# Editing a nanobody against a Spongiibacter amidohydrolase

The target is adenosylcobinamide amidohydrolase from Spongiibacter.

Target sequence: MNDQDWHWTPADQHFALHWQGTRRCLSSAALNGGVCEANRLLNLKVSGADSQQPPEQTLQQYADSQGWTATTVGMMTAASMDSLRWAETTIEGERLAIYLTSGLSNARCAGDPADWQNPVTLPPGTINIVCISNMQLSVASMTEIITLLTEAKAHVLHKANIRSPVSGELATGTGTDSIAVIGGSGKPQRWFGKHTLAGQRCAELLIQCLTDSIV

Starting nanobody, numbered sequentially along the chain: QVQLVESGGGLVQAGGSLRLSCAASGRTISDLDMGWFRQAPGKERDIVAAIYFSDDSTYYADSVKGRFTISRDNAKNTVYLQMNSLKPEDTAVYYCNAWGTSSGVSRYKSSWGQGTQVTVSS

In silico complex, binder last:
Amino acid sequence: MNDQDWHWTPADQHFALHWQGTRRCLSSAALNGGVCEANRLLNLKVSGADSQQPPEQTLQQYADSQGWTATTVGMMTAASMDSLRWAETTIEGERLAIYLTSGLSNARCAGDPADWQNPVTLPPGTINIVCISNMQLSVASMTEIITLLTEAKAHVLHKANIRSPVSGELATGTGTDSIAVIGGSGKPQRWFGKHTLAGQRCAELLIQCLTDSIV
Amino acid sequence: QVQLVESGGGLVQAGGSLRLSCAASGRTISDLDMGWFRQAPGKERDIVAAIYFSDDSTYYADSVKGRFTISRDNAKNTVYLQMNSLKPEDTAVYYCNAWGTSSGVSRYKSSWGQGTQVTVSS
Repeated sequence: MNDQDWHWTPADQHFALHWQGTRRCLSSAALNGGVCEANRLLNLKVSGADSQQPPEQTLQQYADSQGWTATTVGMMTAASMDSLRWAETTIEGERLAIYLTSGLSNARCAGDPADWQNPVTLPPGTINIVCISNMQLSVASMTEIITLLTEAKAHVLHKANIRSPVSGELATGTGTDSIAVIGGSGKPQRWFGKHTLAGQRCAELLIQCLTDSIV
Repeated sequence: QVQLVESGGGLVQAGGSLRLSCAASGRTISDLDMGWFRQAPGKERDIVAAIYFSDDSTYYADSVKGRFTISRDNAKNTVYLQMNSLKPEDTAVYYCNAWGTSSGVSRYKSSWGQGTQVTVSS
């Protein structure tokens, strides 16, 4: 048994990853985003009513209601948990997995005209991506993974001809996308460039999961 | 696609035991993570126990630790939940589900079967 294993269980309103001890996380998450030593990752489905308070407060209250007292990195989505996809691979004996939920009603091309100052009534769907591995990852490695996965996401949306309702351009994501990368204490892996095996495998997982979720 | 059928529920007095079965068909369960969940009236569905395919490690909710045991029989393509020392608060509909895989893209489905009712009388 690998003491570094993570676990998750199905739930109607959330997806959550649990592991023993702390792991270094780098994310754009609403709760405990940035660089964080955390015990759990939460991706919470919310309704329009939940958008009446700051997202981090909603996420923390939810974690509290579950009895989760340790540090949680929290993401928020309007997407159904039926959109949850995941896949994993092994790189030199270490697990690496991608989990994501997706909704495309808020599709955007990076650089589109801003429309936040004129919000519509409901939060639209978003693409939330979680990359977790037993490999030891520096902040630099996690940063490279985020750029890699952002490119892979845009690639999938482009190939599927997903268009921004704002500009009509091919979309590169949604207005509210988030990515979290969670490392471990196993074998170190520094490089995730598109030309490396690690980069190829990591991007392939995202491509497979996102392609499956949008068809 | 795996189809899962729960059985073994019933009415039992506090302190009693039941064994639940989750019979799978359509594919083998040997490379699936599986678990038991329960939903009491007016409450959300909560994880009770899980068994992970890679090493048969298990997880138990705090409320059932020491009383419940999850197990798997790959030859019978079945997962079991042995419930001992039952309490009235264990009263719920119990469901099984599977969510792990050894290859390709995995999908979560939020659709659940009918489950099996467990009622513990005081």

All structures and binding outcomes here come from computation, not measurement.

## 1. Y52Q

Y52Q is predicted to impair binding severely. In the starting design, Y52 in the nanobody's CDR2 loop rests against H7 on a target strand. With glutamine there, the nanobody cannot be placed reliably on the target, which suggests that a flexible amide is a poor substitute for a flat ring. The start remains the running best.

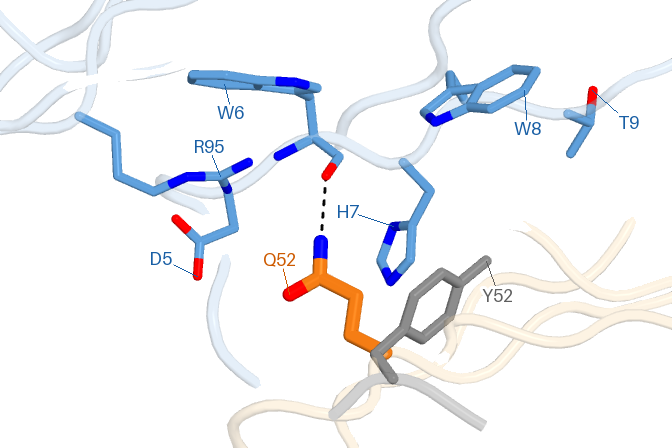
Y52Q, with the old side chain in gray, the new one in orange, and target residues including H7, W8 and T9 in blue. Only one of the repeated predictions is pictured each time, with dashes for its possible hydrogen bonds; the text follows the consensus of the predictions, so the two can differ.

## 2. Y52L

With Y52L, predicted binding falls sharply, and the edit is dropped. Again no dependable complex emerges. Leucine is hydrophobic but not aromatic, so a greasy surface alone is apparently not enough beside target H7.

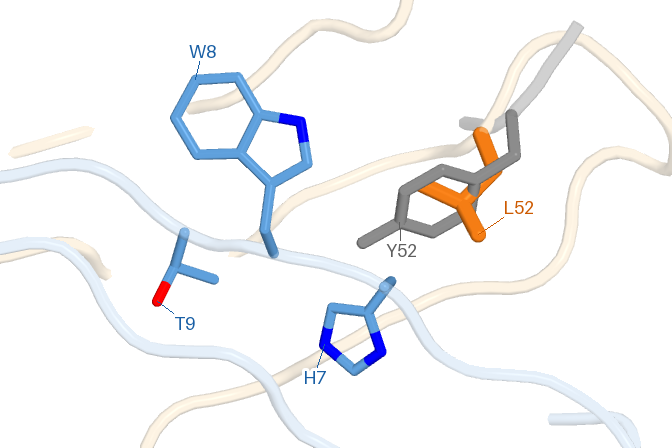
Y52L beside target H7, W8 and T9.

## 3. D56G

D56G is predicted to improve binding, and this mutant becomes the running best. Neither aspartate nor glycine makes a lasting target contact at this CDR2 position, so contacts do not explain the gain. Glycine allows backbone angles that other residues resist, which may help the loop settle.

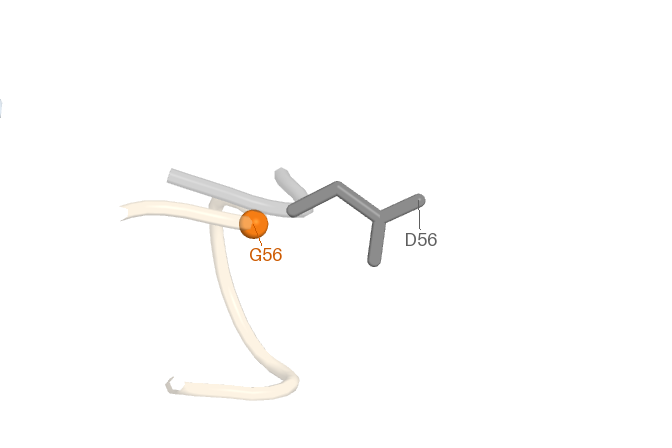
D56G, with no target residue near enough to draw.

## 4. D55L

D55L is predicted to impair binding and is not kept. The CDR2 aspartate lies near target D5, another negative charge. Leucine removes that pairing but only grazes target D5, W6 and R95. Elsewhere, nanobody Y59 gains contact with target H7, while nanobody S110 loses a backbone hydrogen bond to target D82. Any relief from repulsion seems too small to pay for replacing the aspartate.

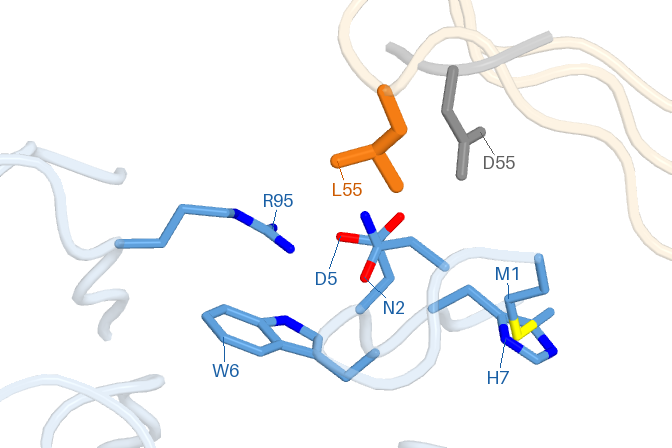
D55L among target residues including D5, W6, H7 and R95.

## 5. W99F

W99F is predicted to improve binding greatly, and it joins D56G in the running best. The CDR3 tryptophan lies against target W8, T9 and P10 and hydrogen-bonds to the backbone of W8. Phenylalanine gives up that bond but keeps the packing with W8 and P10.

The wider interface shifts too. Nanobody framework residue R45 gains backbone hydrogen bonds with target D12, although its neighbor E44 now brings a like charge near that aspartate. Nanobody Y108 and S110 lose hydrogen bonds to target L84 and D82, respectively. The smaller ring may let the nanobody sit more snugly against the target's D12 loop.

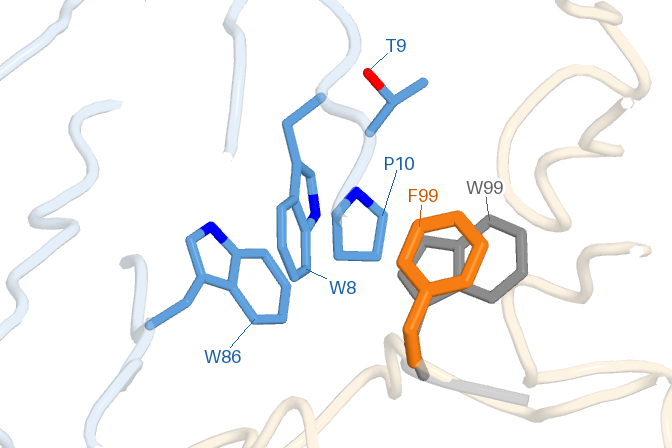
W99F with target W8, T9, P10 and W86.

## 6. Y59L/F99Y

Together, Y59L/F99Y are predicted to impair binding heavily, so neither is kept. In CDR2, Y59 spans target T9 and H18, whereas leucine reaches only T9. Tyrosine at 99 still meets target W8 and P10. Nanobody Y108 regains its backbone bond with target L84, but nanobody R45 loses its packing and backbone pairing with target D12. The missing ring at 59, the added hydroxyl at 99, or both could be responsible.

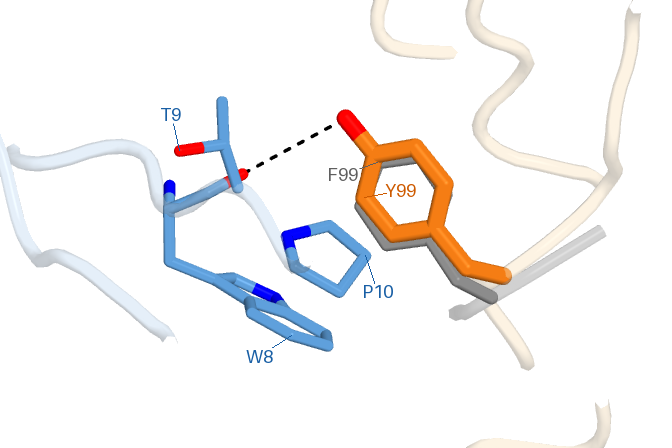
F99Y next to target W8, T9 and P10.

## 7. F99M/R107Y

Predicted binding is strongly impaired by F99M/R107Y, and the running best stands. Methionine keeps contact with target W8 and P10, though it lacks a ring's rigidity. In CDR3, tyrosine at 107 still lies along target R85 and removes a positive charge from beside it, but sacrifices the salt bridge to target D212.

Nanobody R45 also loosens its hold on target D12, nanobody D62 leaves target G67, and nanobody D55 approaches the like-charged target D5. The lost salt bridge is a plausible cost, but the edits' effects cannot be separated.

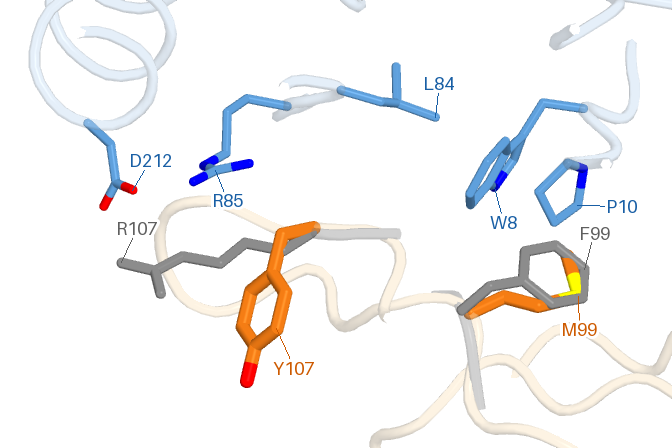
F99M/R107Y with target W8, P10, L84, R85 and D212.

## 8. T101W

T101W is predicted to impair binding and is set aside. Threonine and tryptophan alike only brush target W86 from this CDR3 position, and nanobody R45 loses its packing with target D12. The large ring adds no real interface and may be awkward for the loop to accommodate.

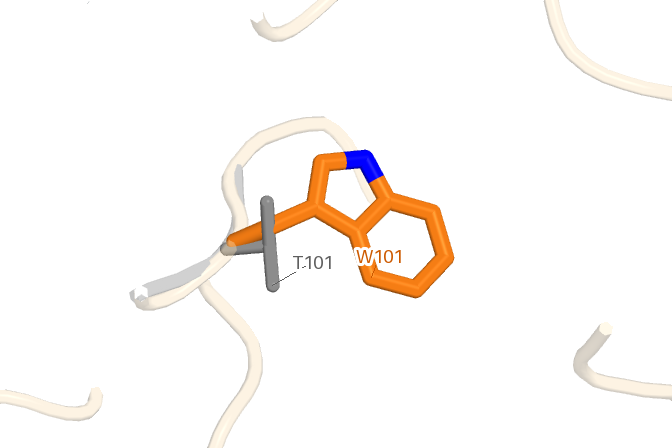
T101W, with no target residue within drawing range.

## 9. F99V

For F99V, the prediction is greatly impaired binding, so phenylalanine stays. Valine touches target W8 but no longer reaches P10. Hydrogen bonds from nanobody R45 to target D12 and from nanobody S57 to target H7 disappear, although nanobody Y108 recovers its backbone bond with target L84. Since tryptophan also fares worse than phenylalanine, the site seems to suit an intermediate size.

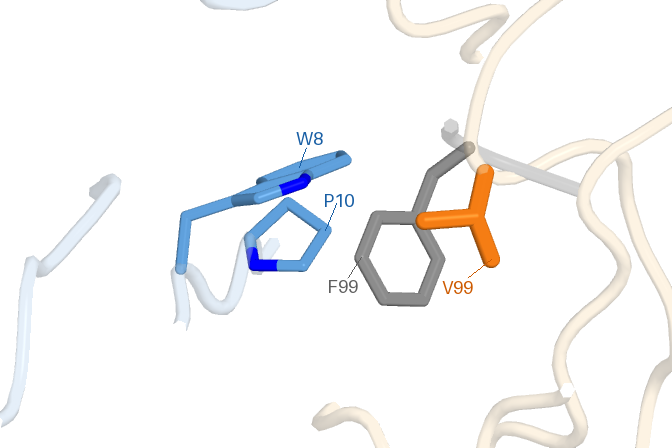
F99V alongside target W8 and P10.

## 10. Y52S

Y52S is predicted to impair binding severely and is discarded. In the running best, Y52 both rests against target H7 and hydrogen-bonds to the backbone of target W8. The serine mutant has no reliable bound arrangement. Serine keeps a hydroxyl, but probably lacks the reach and surface to do either job.

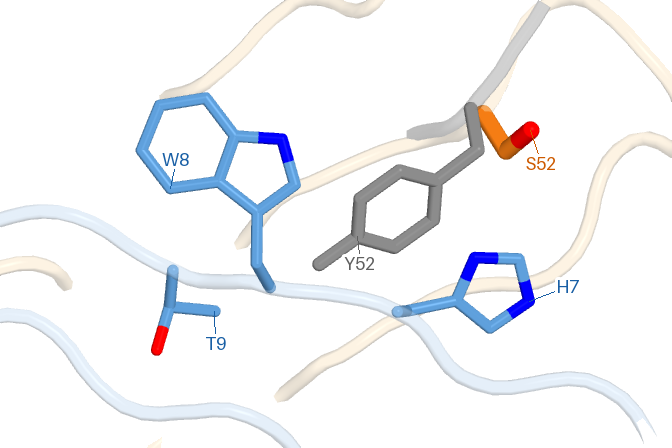
Y52S laid onto the earlier design's pose, with target H7, W8 and T9.

## 11. Y59N/V105I

The Y59N/V105I pair is predicted to impair binding markedly, leaving the running best unchanged. Asparagine only skims target T9 and H18, where tyrosine made solid contact. In CDR3, isoleucine at 105 keeps valine's contacts with target R85, Q208 and D212 but loses C209. The missing ring looks like the bigger change, though this mutant does not isolate it.

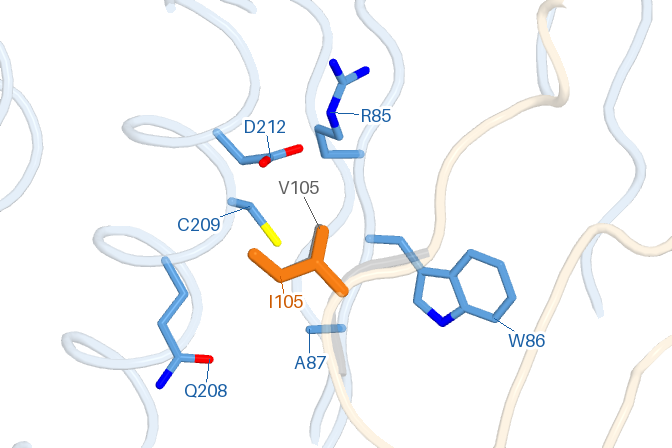
V105I with target residues including R85, Q208, C209 and D212.

## 12. T101I

T101I impairs predicted binding and is not carried forward. Threonine's faint contact with target W86 vanishes with isoleucine. Nanobody S106 gains a hydrogen bond to that tryptophan, while nanobody R45 loses its packing with target D12. As with T101W, extra hydrophobic bulk seems to find nothing useful to cover.

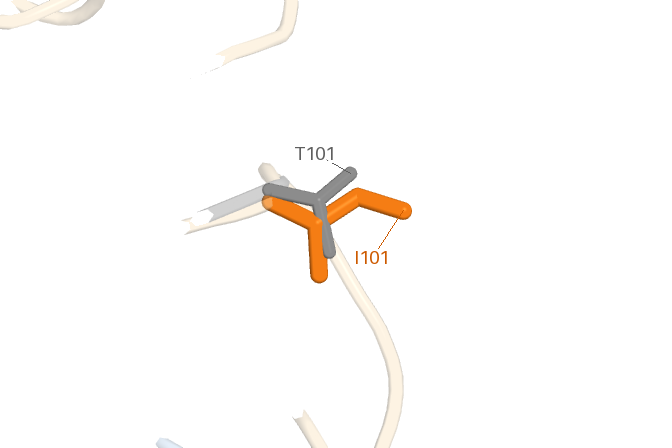
T101I, with no target residue close enough to show.

## 13. Y59Q

Y59Q is predicted to impair binding sharply, so tyrosine is retained. With its ring gone from target T9 and H18, the complex can no longer be modelled with confidence. This single edit shows that position 59 matters in its own right, probably because a broad ring can cover both strand residues.

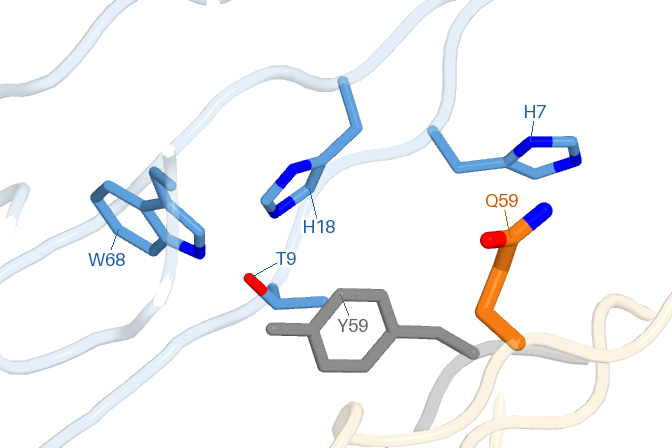
Y59Q near target H7, T9, H18 and W68.

## 14. G104R

With G104R, binding is predicted to be much impaired, and the edit is dropped. The CDR3 glycine lightly touches target W86 and A87, and arginine merely grazes A87, forming no salt bridge. Nanobody R45 and D62 lose their packing with target D12 and G67, respectively. The loop may need glycine's small size or backbone freedom here.

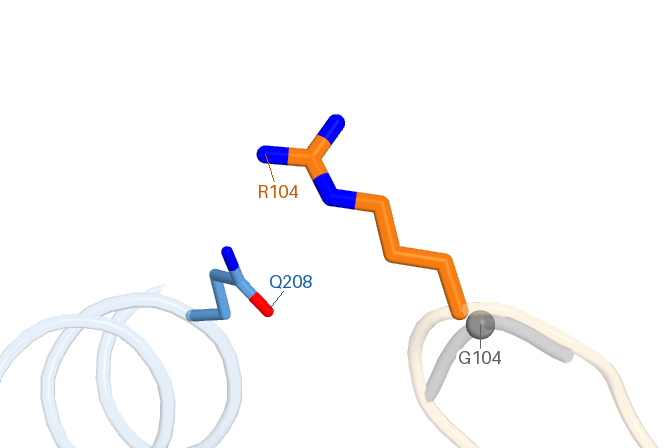
G104R with target Q208.

## 15. D55G

D55G is predicted to impair binding greatly, and the running best holds. Here the aspartate makes only a glancing contact with target H7, and glycine has no steady contact. Yet nanobody R45 loses its hydrogen bonds and packing with target D12. The contacts at 55 do not explain so large an effect. Given that leucine also does worse, aspartate may help shape CDR2.

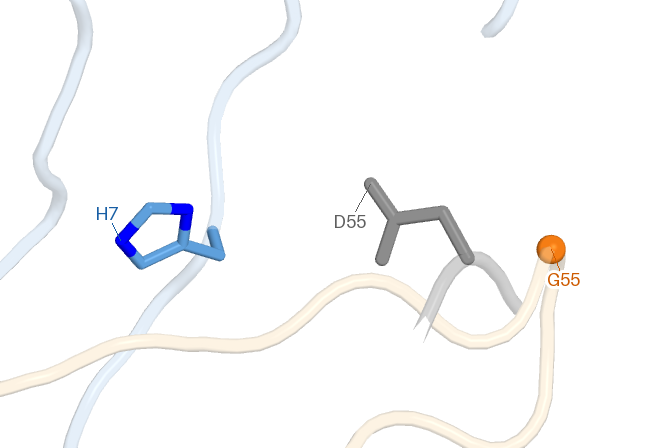
D55G beside target H7.

## 16. T101G/V105I

T101G/V105I is predicted to improve binding and becomes the running best. Glycine at 101 brushes target W86 as threonine did. Isoleucine at 105 stays against target R85 and Q208 but loses valine's contacts with C209 and D212, so the contacts offer no clear reason for the gain. A benefit from glycine would fit the poorer results with larger residues at 101, but neither edit is tested alone.

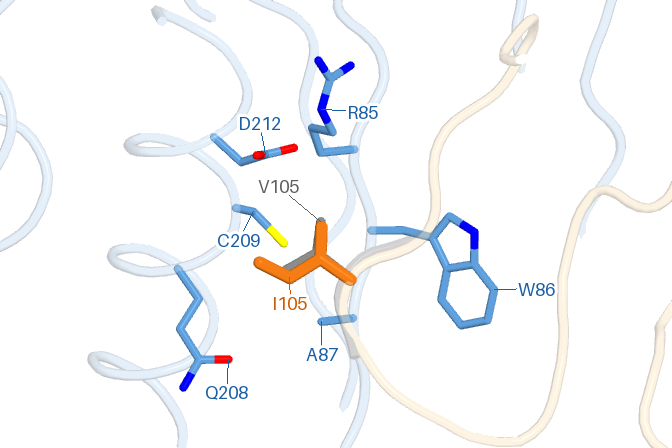
V105I among target R85, W86, A87, Q208, C209 and D212.

## The overall best

The best design carries D56G/W99F/T101G/V105I. It is predicted to bind far better than the start, with a confidently modelled interface.

Final sequence: QVQLVESGGGLVQAGGSLRLSCAASGRTISDLDMGWFRQAPGKERDIVAAIYFSDGSTYYADSVKGRFTISRDNAKNTVYLQMNSLKPEDTAVYYCNAFGGSSGISRYKSSWGQGTQVTVSS

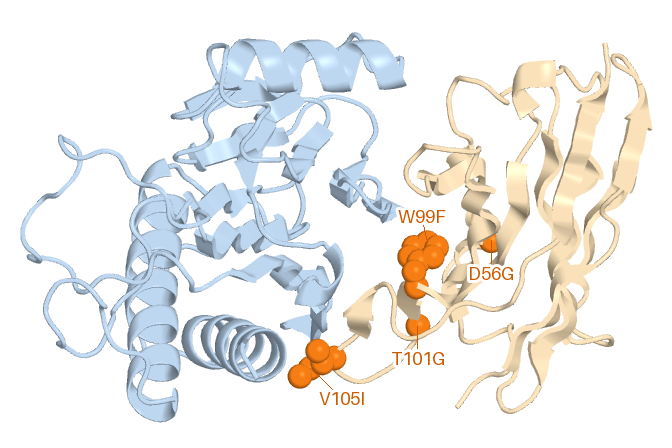
The whole final complex, with the target in pale blue, the nanobody in pale orange and the side chains that differ from the start as orange spheres.

## What this target wants from a binder

The predictions favor aromatic rings along the target strand from H7 to P10. On the nanobody, that means tyrosine at 52 for target H7 and the W8 backbone, tyrosine at 59 for target T9 and H18, and phenylalanine at 99 for target W8 and P10. Framework residues F37 and I47 add packing along the same strand.

At target D12, the best design uses nanobody R45 and Y108 for hydrogen bonds and K109 for a salt bridge. The R45 contact erodes in many of the poorer mutants, so it appears worth preserving. CDR3 also covers a neighboring patch: I105 meets target R85 and Q208, S106 pairs backbones with target W86, and R107 forms a salt bridge with target D212.

Around these contacts, the predictions favor aspartate at nanobody position 55, glycine at 56 and 104, and glycine at 101 combined with isoleucine at 105. They argue against removing the rings at 52 or 59, moving away from phenylalanine at 99, adding bulk at 101 or 104, or replacing a charged residue merely because a like charge sits nearby.